The target is precorrin-2 dehydrogenase from Ruminobacter.

Target sequence: MPFFPIFINLDGYRILIVGGGHVACRKAQQLAEYTRNITAVSPVFTGDFQKLKDRISLKQRAFSYDDLLNADLVIAATDDGELNSGIYRRCHESGIPVNVVDCPENCDFYFPALVKRDDLVIGITSSGSAPGVSGTLRKILDDRLPRHAGELLSEIGKLRKKILAEGGRPAENQEYSALIEHFAEEIEGVFK

Starting minibinder sequence: SREEEYEAEFNALFEAIRYLIQEKKRPDSRAFFRAIRQIRRQARREGDFKRGIELLERVLRGVL

Predicted structure:
Amino acid sequence: MPFFPIFINLDGYRILIVGGGHVACRKAQQLAEYTRNITAVSPVFTGDFQKLKDRISLKQRAFSYDDLLNADLVIAATDDGELNSGIYRRCHESGIPVNVVDCPENCDFYFPALVKRDDLVIGITSSGSAPGVSGTLRKILDDRLPRHAGELLSEIGKLRKKILAEGGRPAENQEYSALIEHFAEEIEGVFK
Amino acid sequence: SREEEYEAEFNALFEAIRYLIQEKKRPDSRAFFRAIRQIRRQARREGDFKRGIELLERVLRGVL
Repeated sequence: MPFFPIFINLDGYRILIVGGGHVACRKAQQLAEYTRNITAVSPVFTGDFQKLKDRISLKQRAFSYDDLLNADLVIAATDDGELNSGIYRRCHESGIPVNVVDCPENCDFYFPALVKRDDLVIGITSSGSAPGVSGTLRKILDDRLPRHAGELLSEIGKLRKKILAEGGRPAENQEYSALIEHFAEEIEGVFK
Repeated sequence: SREEEYEAEFNALFEAIRYLIQEKKRPDSRAFFRAIRQIRRQARREGDFKRGIELLERVLRGVL
């Protein structure tokens, strides 16, 4: 059964990443575009991870199970399988969603491959079957999706708000329909 | 500040309830853990820890 896709509002979440390697870093980079409330804990952090120190909290020390007490979402991304399994079990007992890197059976959620243009977000998953396929599709979409797609979305959203505030219906508004068509024209090349 | 005092009280009550849920070892403990974390997330989003305390007190009554 594939995983059902949900977009989560991370406002108010405190996210804990356990691990300081390249995989943990990629997860931190991805999440940092959505929230600043990220703490990463590891005895050692890679150089790329250190570049995130102004956007997230880095704790250079060994993980302690007390670190889970403040967490709402956990990523276990260490190279220590027993530690990762222990984190999984403790999170499960407490009802904390956890992703254990490279262990699909111990994941309450997957990280999708992502393409982002401001508020426009595309999530891609193969449900663990073929991560290379998801990554390839992500790259194709990221290369082809217009850089200004997020700006167009923002314009459409502002007009929609204005129409609603004036008591109108966006579905009946010609200017709104024209912006939607323009958006479609700008991205049509992605699907050729 | 007054809001900082409410946040401190919230955090103390949160930890007390969390500990109590663990100690009771109820079959529904995971639901109680999720509820108090949801209350915490909402309090952070709204910046309203006074209301958060009121909601935690309701959960506490259900745990006791």

All structures and binding outcomes here are computed predictions, and none has been checked by experiment.

## Mutant 1: p.Arg41Ile

Arg41, in the binder's second helix, lies against target Gly12, Tyr13 and Asp72 and forms a salt bridge with that aspartate. What does p.Arg41Ile do to the starting design?

Predicted binding is greatly improved. Ile41 touches the same residues without the salt bridge, and binder Arg40 gains a hydrogen bond to the backbone of target Leu69. A compact hydrophobic side chain probably fits here better than a long, charged one. This mutant becomes the reference, the design on which further mutations are made and judged.

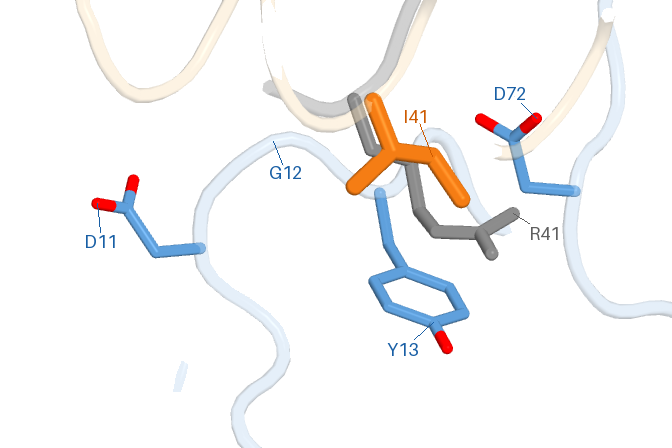
The p.Arg41Ile site, with the old side chain in gray, the new one in orange, and target Asp11, Gly12, Tyr13 and Asp72 in blue. Dashes in these pictures mark polar contacts in a single prediction; the text follows the consensus of the predictions, so the two can differ.

## Mutant 2: p.Arg45Ala

One turn along the helix, binder Arg45 hydrogen-bonds to the backbone of target Asn9 and Asp11 and rests against Asp11. How does p.Arg45Ala fare?

Computed binding goes down. Ala45 still touches Asp11, but a methyl group cannot donate hydrogen bonds, which likely explains the loss. The reference keeps Arg45.

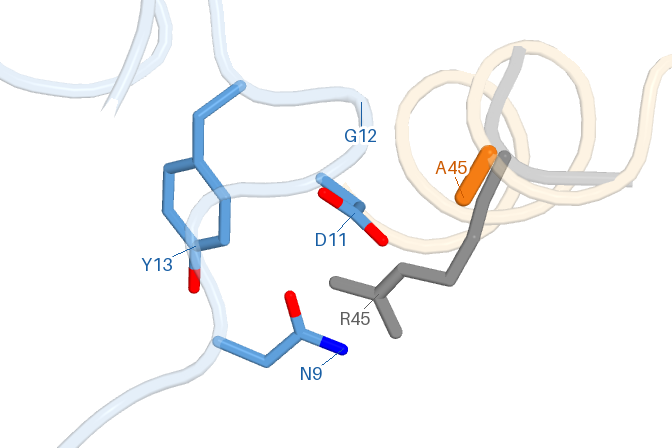
The p.Arg45Ala mutation beside target Asn9, Asp11, Gly12 and Tyr13.

## Mutant 3: p.Arg18Trp

In the binder's first helix, Arg18 contacts target Leu69. What follows from p.Arg18Trp?

The mutant is predicted to bind much more tightly. Trp18 spans target Leu68, Leu69 and Ser94. Nearby, binder Glu15 now meets Leu69, and binder Tyr19 hydrogen-bonds to target Asp66. The broad indole ring probably covers the leucines better than arginine does and helps seat the helix. The reference now carries p.Arg18Trp/p.Arg41Ile.

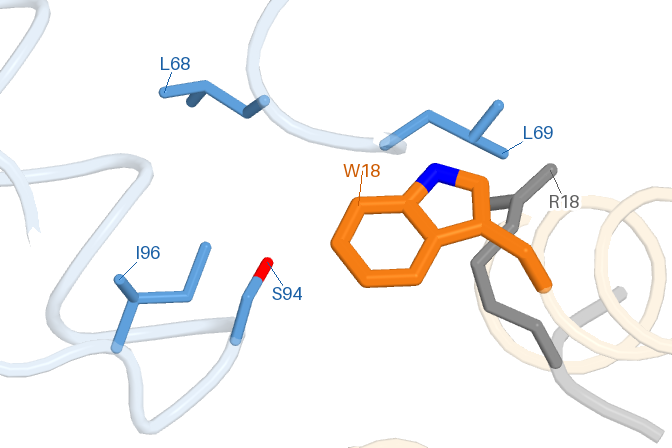
The p.Arg18Trp mutation with target Leu68, Leu69, Ser94 and Ile96.

## Mutant 4: p.Arg45Ser

In this reference, binder Arg45 touches target Asn9 and Asp11 and hydrogen-bonds to their backbone. What is the effect of p.Arg45Ser?

Predicted binding is sharply reduced, and the binder cannot be placed on the target reliably enough to describe its contacts. Serine is polar but presumably too short to replace arginine's hydrogen bonds. Arg45 stays.

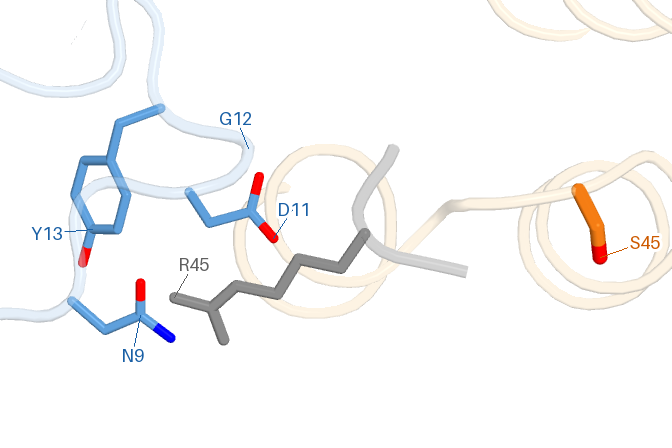
The p.Arg45Ser mutant laid onto the reference pose, with target Asn9, Asp11, Gly12 and Tyr13.

## Mutant 5: p.Arg30His

Binder Arg30, early in the second helix, leans on target His92 and hydrogen-bonds to its backbone. How does the complex respond to p.Arg30His?

The mutation is predicted to destabilize the complex and is not kept. His30 only grazes target His92, Glu93, Ser94 and Gly95. The shorter side chain seems unable to reach the backbone as arginine does.

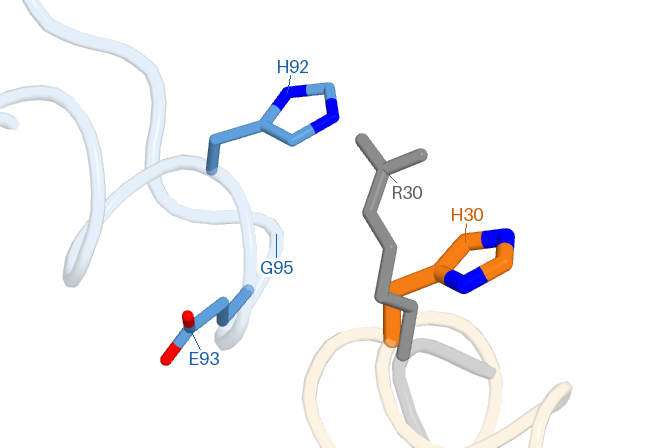
The p.Arg30His mutation near target His92, Glu93 and Gly95.

## Mutant 6: p.Ile41Arg

Binder Ile41 sits against target Gly12, Tyr13 and Asp72. With Trp18 now in the binder, what happens when p.Ile41Arg restores the starting residue?

This mutant is expected to be a weaker binder. Arg41 touches the same residues and regains its salt bridge to Asp72, while binder Tyr19 picks up contact with target Leu69. Binder Arg40 and Arg44 already pair with Asp72, so another positive charge may not repay the cost of shedding its water. Ile41 is retained.

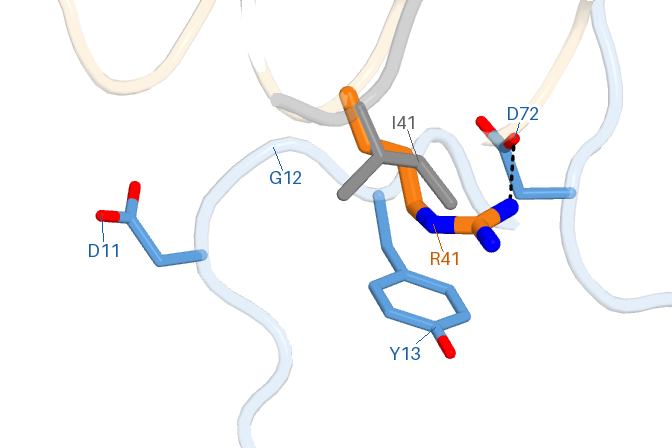
The p.Ile41Arg mutation with target Asp11, Gly12, Tyr13 and Asp72.

## Mutant 7: p.Arg30Ser

Binder Arg30 contacts target His92 and bonds to its backbone. What comes of placing a small polar residue there with p.Arg30Ser?

Predicted binding is reduced, so Arg30 remains. Like histidine, serine makes only faint contact with the target stretch from His92 to Gly95. Both results suggest that this position needs length as well as a hydrogen-bond donor.

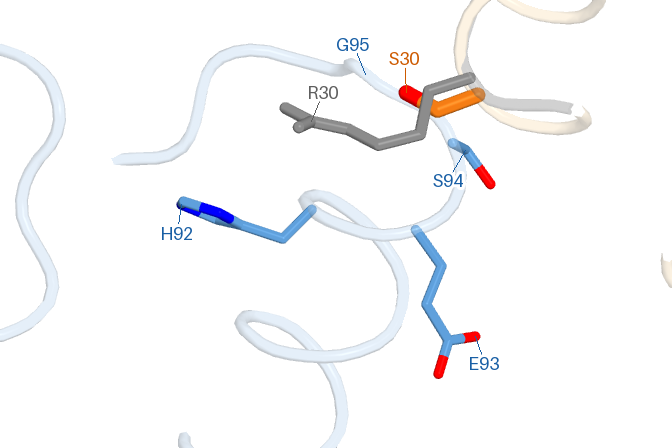
The p.Arg30Ser mutation near target His92, Glu93, Ser94 and Gly95.

## Mutant 8: p.Trp18Met

Binder Trp18 lies across target Leu68, Leu69 and Ser94. How does the flexible hydrophobic side chain of p.Trp18Met compare?

Computed binding goes down steeply. Met18 reaches only Leu69, and the hydrogen bond from binder Tyr19 to target Asp66 disappears. Binder Arg37 trades its backbone bond at target Gly95 for one at Ala71, and binder Phe33 gains contact with target Glu93. Hydrophobic character without the ring's breadth appears insufficient, and the reference keeps Trp18.

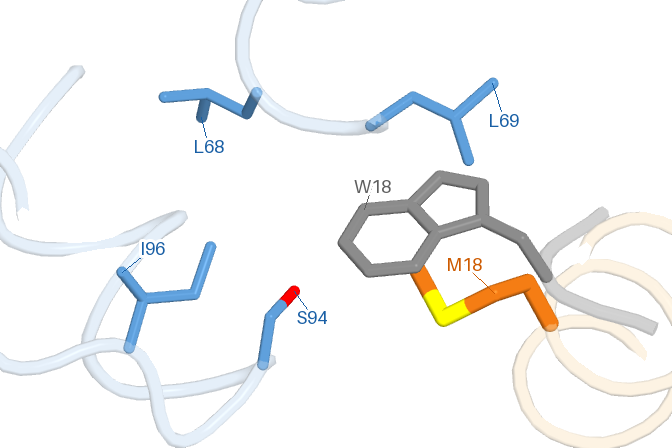
The p.Trp18Met mutation beside target Leu68, Leu69, Ser94 and Ile96.

## Mutant 9: p.Trp18Val

With p.Trp18Val, a small branched side chain replaces the binder ring that meets target Leu68, Leu69 and Ser94. What is the result?

The mutant is predicted to bind more weakly and is set aside. Val18 touches only Leu69, binder Tyr19 loses its bond to target Asp66, and binder Arg34 loses contact with target Gly95. Reduced coverage is again the likely cause, though the contacts do not clearly explain why valine costs less than methionine.

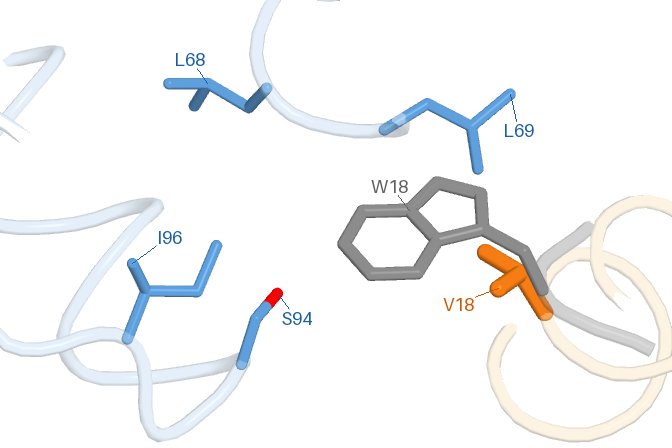
The p.Trp18Val mutation with target Leu68, Leu69, Ser94 and Ile96.

## Mutant 10: p.Arg44Glu

In the second helix, binder Arg44 touches target Gly12, hydrogen-bonds to its backbone and forms a salt bridge with target Asp72. It also lies against target Arg14, a like charge. What does the charge reversal p.Arg44Glu do?

It is predicted to destabilize the complex. Glu44 still touches Gly12 and forms a salt bridge with Arg14, but gives up the backbone bond and the pairing with Asp72. Binder Arg40 now sits against Arg14, and binder Tyr19 against target Leu69. The new salt bridge probably cannot offset the losses, and the repulsion may simply shift to Arg40. Arg44 stays.

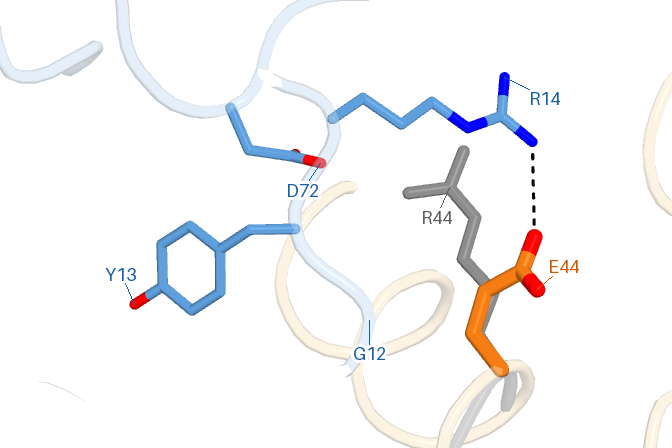
The p.Arg44Glu mutation among target Gly12, Tyr13, Arg14 and Asp72.

## Mutant 11: p.Glu15Lys

Glu15, in the binder's first helix, rests against target Leu69. How does reversing this charge with p.Glu15Lys turn out?

Predicted binding is essentially unchanged. Lys15 also touches Leu69, as binder Tyr19 now does. The contact probably relies on the hydrocarbon stem that glutamate and lysine share, so charge matters little. The reference keeps Glu15.

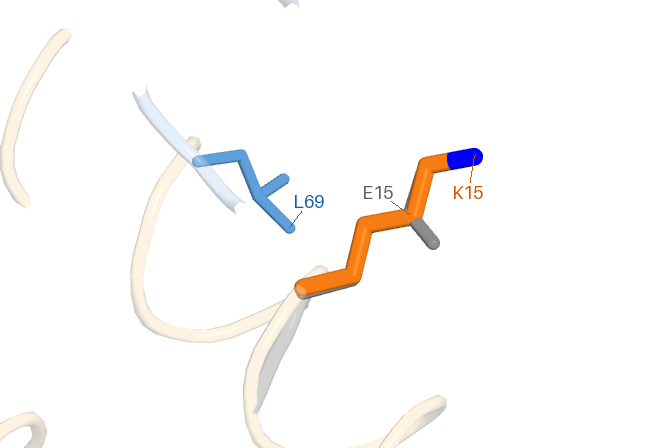
The p.Glu15Lys mutation next to target Leu69.

## Mutant 12: p.Arg44Pro

Binder Arg44 bonds to the target's Gly12 backbone and pairs with Asp72 while lying close to Arg14. What happens with p.Arg44Pro?

The mutant is expected to be a far weaker binder, and no dependable bound arrangement emerges. Proline cannot make arginine's polar contacts and, lacking a backbone amide hydrogen, may also distort the second helix. The mutation is dropped.

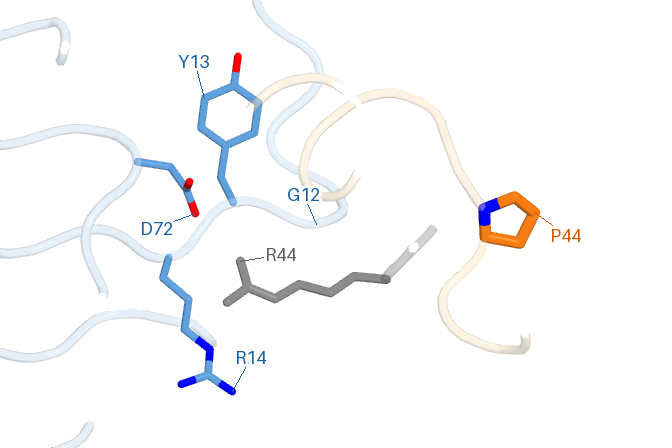
The p.Arg44Pro mutant laid onto the reference pose, with target Gly12, Tyr13, Arg14 and Asp72.

## Mutant 13: p.Trp18Asp

Binder Trp18 contacts target Leu68, Leu69 and Ser94. What if p.Trp18Asp puts an acidic residue there?

Predicted binding is greatly reduced, and Trp18 remains. Asp18 touches only Leu69, and binder Tyr19 loses its bond to target Asp66. Binder Arg37 shifts its hydrogen bonds from the backbone of target Ser94 and Gly95 to that of Leu68 and Ala71. A short, charged side chain likely covers little of the patch and is costly to bury against leucine.

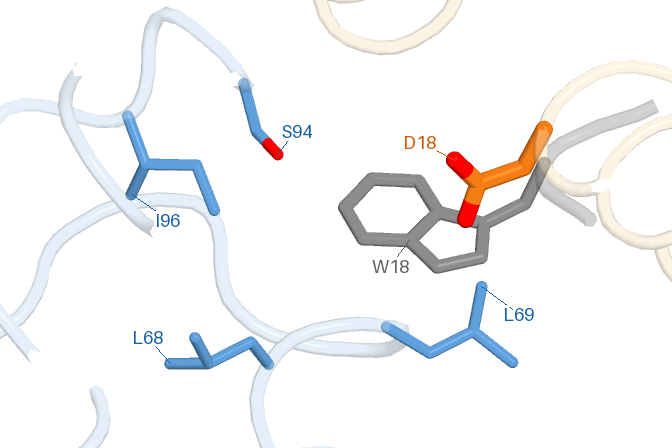
The p.Trp18Asp mutation beside target Leu68, Leu69, Ser94 and Ile96.

## Mutant 14: p.Ile41Thr

Binder Ile41 meets target Gly12, Tyr13 and Asp72. How does p.Ile41Thr, which keeps the branch near the backbone and introduces a hydroxyl, affect the design?

Computed binding goes down by a wide margin. Thr41 retains Gly12 and Tyr13 but loses Asp72, while binder Tyr19 gains contact with target Leu69. Being smaller and more polar, threonine probably fills the site poorly. The reference keeps Ile41.

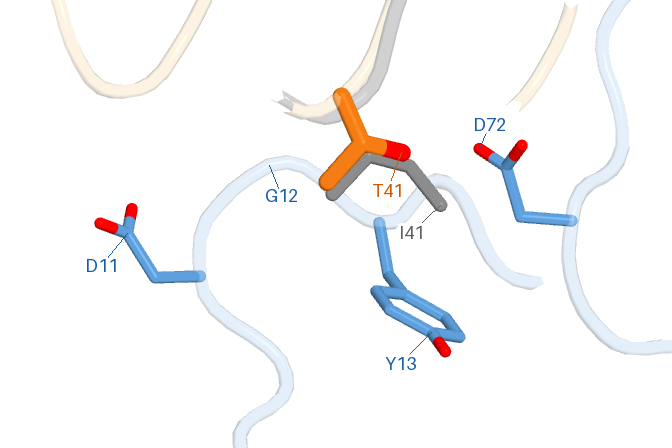
The p.Ile41Thr mutation with target Asp11, Gly12, Tyr13 and Asp72.

## Mutant 15: p.Ile41Leu

The p.Ile41Leu mutation swaps the binder residue touching target Gly12, Tyr13 and Asp72 for its isomer. What does that do?

The mutant is predicted to bind more weakly, though the drop is smaller than with threonine. Leu41 likewise keeps Gly12 and Tyr13 and loses Asp72, and binder Tyr19 again meets target Leu69. Since size and hydrophobicity hardly change, shape seems to matter too. Ile41 stays.

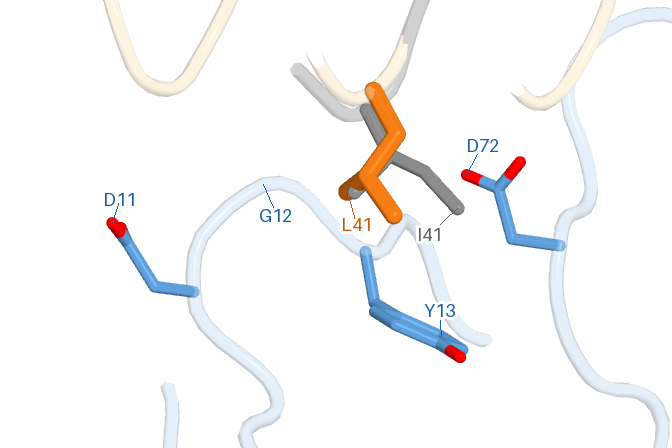
The p.Ile41Leu mutation near target Asp11, Gly12, Tyr13 and Asp72.

## Mutant 16: p.Arg37Tyr

Midway along the second helix, binder Arg37 touches target Asp72 and Ile96 and hydrogen-bonds to the backbone of target Ser94 and Gly95. What is the effect of p.Arg37Tyr?

The mutation is predicted to destabilize the complex severely and is not kept. Tyr37 retains only the Ile96 contact, and binder Arg34 no longer touches target Gly95. A rigid ring with a hydroxyl probably cannot reproduce the bonds made by arginine's guanidinium group.

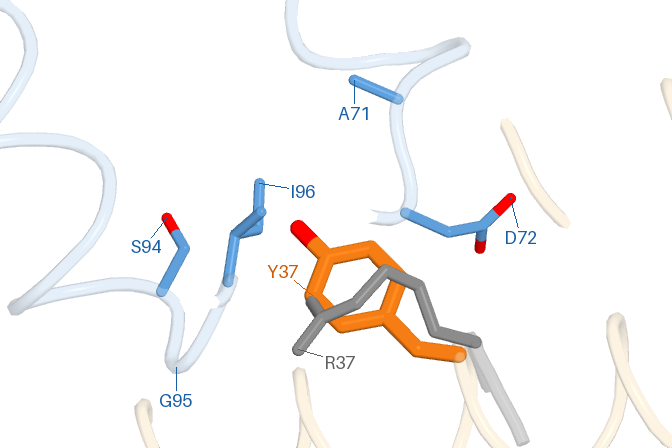
The p.Arg37Tyr mutation among target Ala71, Asp72, Ser94, Gly95 and Ile96.

## What the predictions favor

The best design of the series is p.Arg18Trp/p.Arg41Ile, which is predicted to bind much more tightly than the starting design.

Final sequence: SREEEYEAEFNALFEAIWYLIQEKKRPDSRAFFRAIRQIRIQARREGDFKRGIELLERVLRGVL

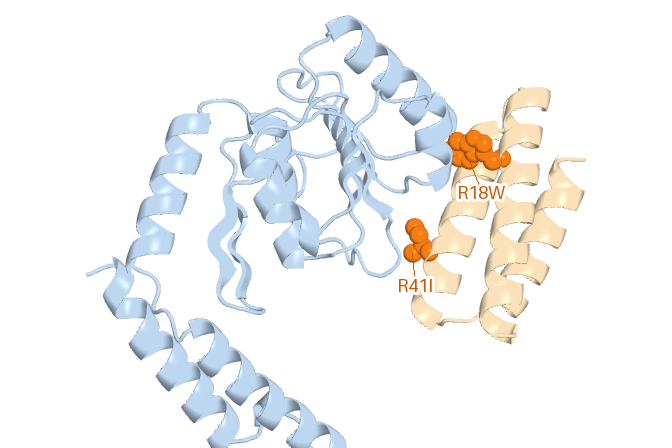
The whole final complex, with the target in pale blue, the binder in pale orange, and the p.Arg18Trp/p.Arg41Ile side chains as orange spheres.

The predictions favor well-fitted hydrophobic side chains at binder positions 18 and 41. Position 18 does best with a broad tryptophan ring over target Leu68, Leu69 and Ser94, accompanied by a hydrogen bond from binder Tyr19 to target Asp66. Position 41 does best with isoleucine against target Gly12, Tyr13 and Asp72, ahead of even leucine or a salt-bridging arginine.

Along the second helix, they favor long hydrogen-bond donors that reach the target's backbone: binder Arg30 to His92, Arg37 to Ser94 and Gly95, Arg44 to Gly12, and Arg45 to Asn9 and Asp11. Binder Arg40 and Arg44 also pair with target Asp72, although Arg40 is not itself tested. Binder position 15 accepts glutamate or lysine about equally.

The predictions argue against smaller or charged residues at position 18, polar or differently branched ones at 41, shorter ones at 30 and 45, tyrosine at 37, and glutamate or proline at 44.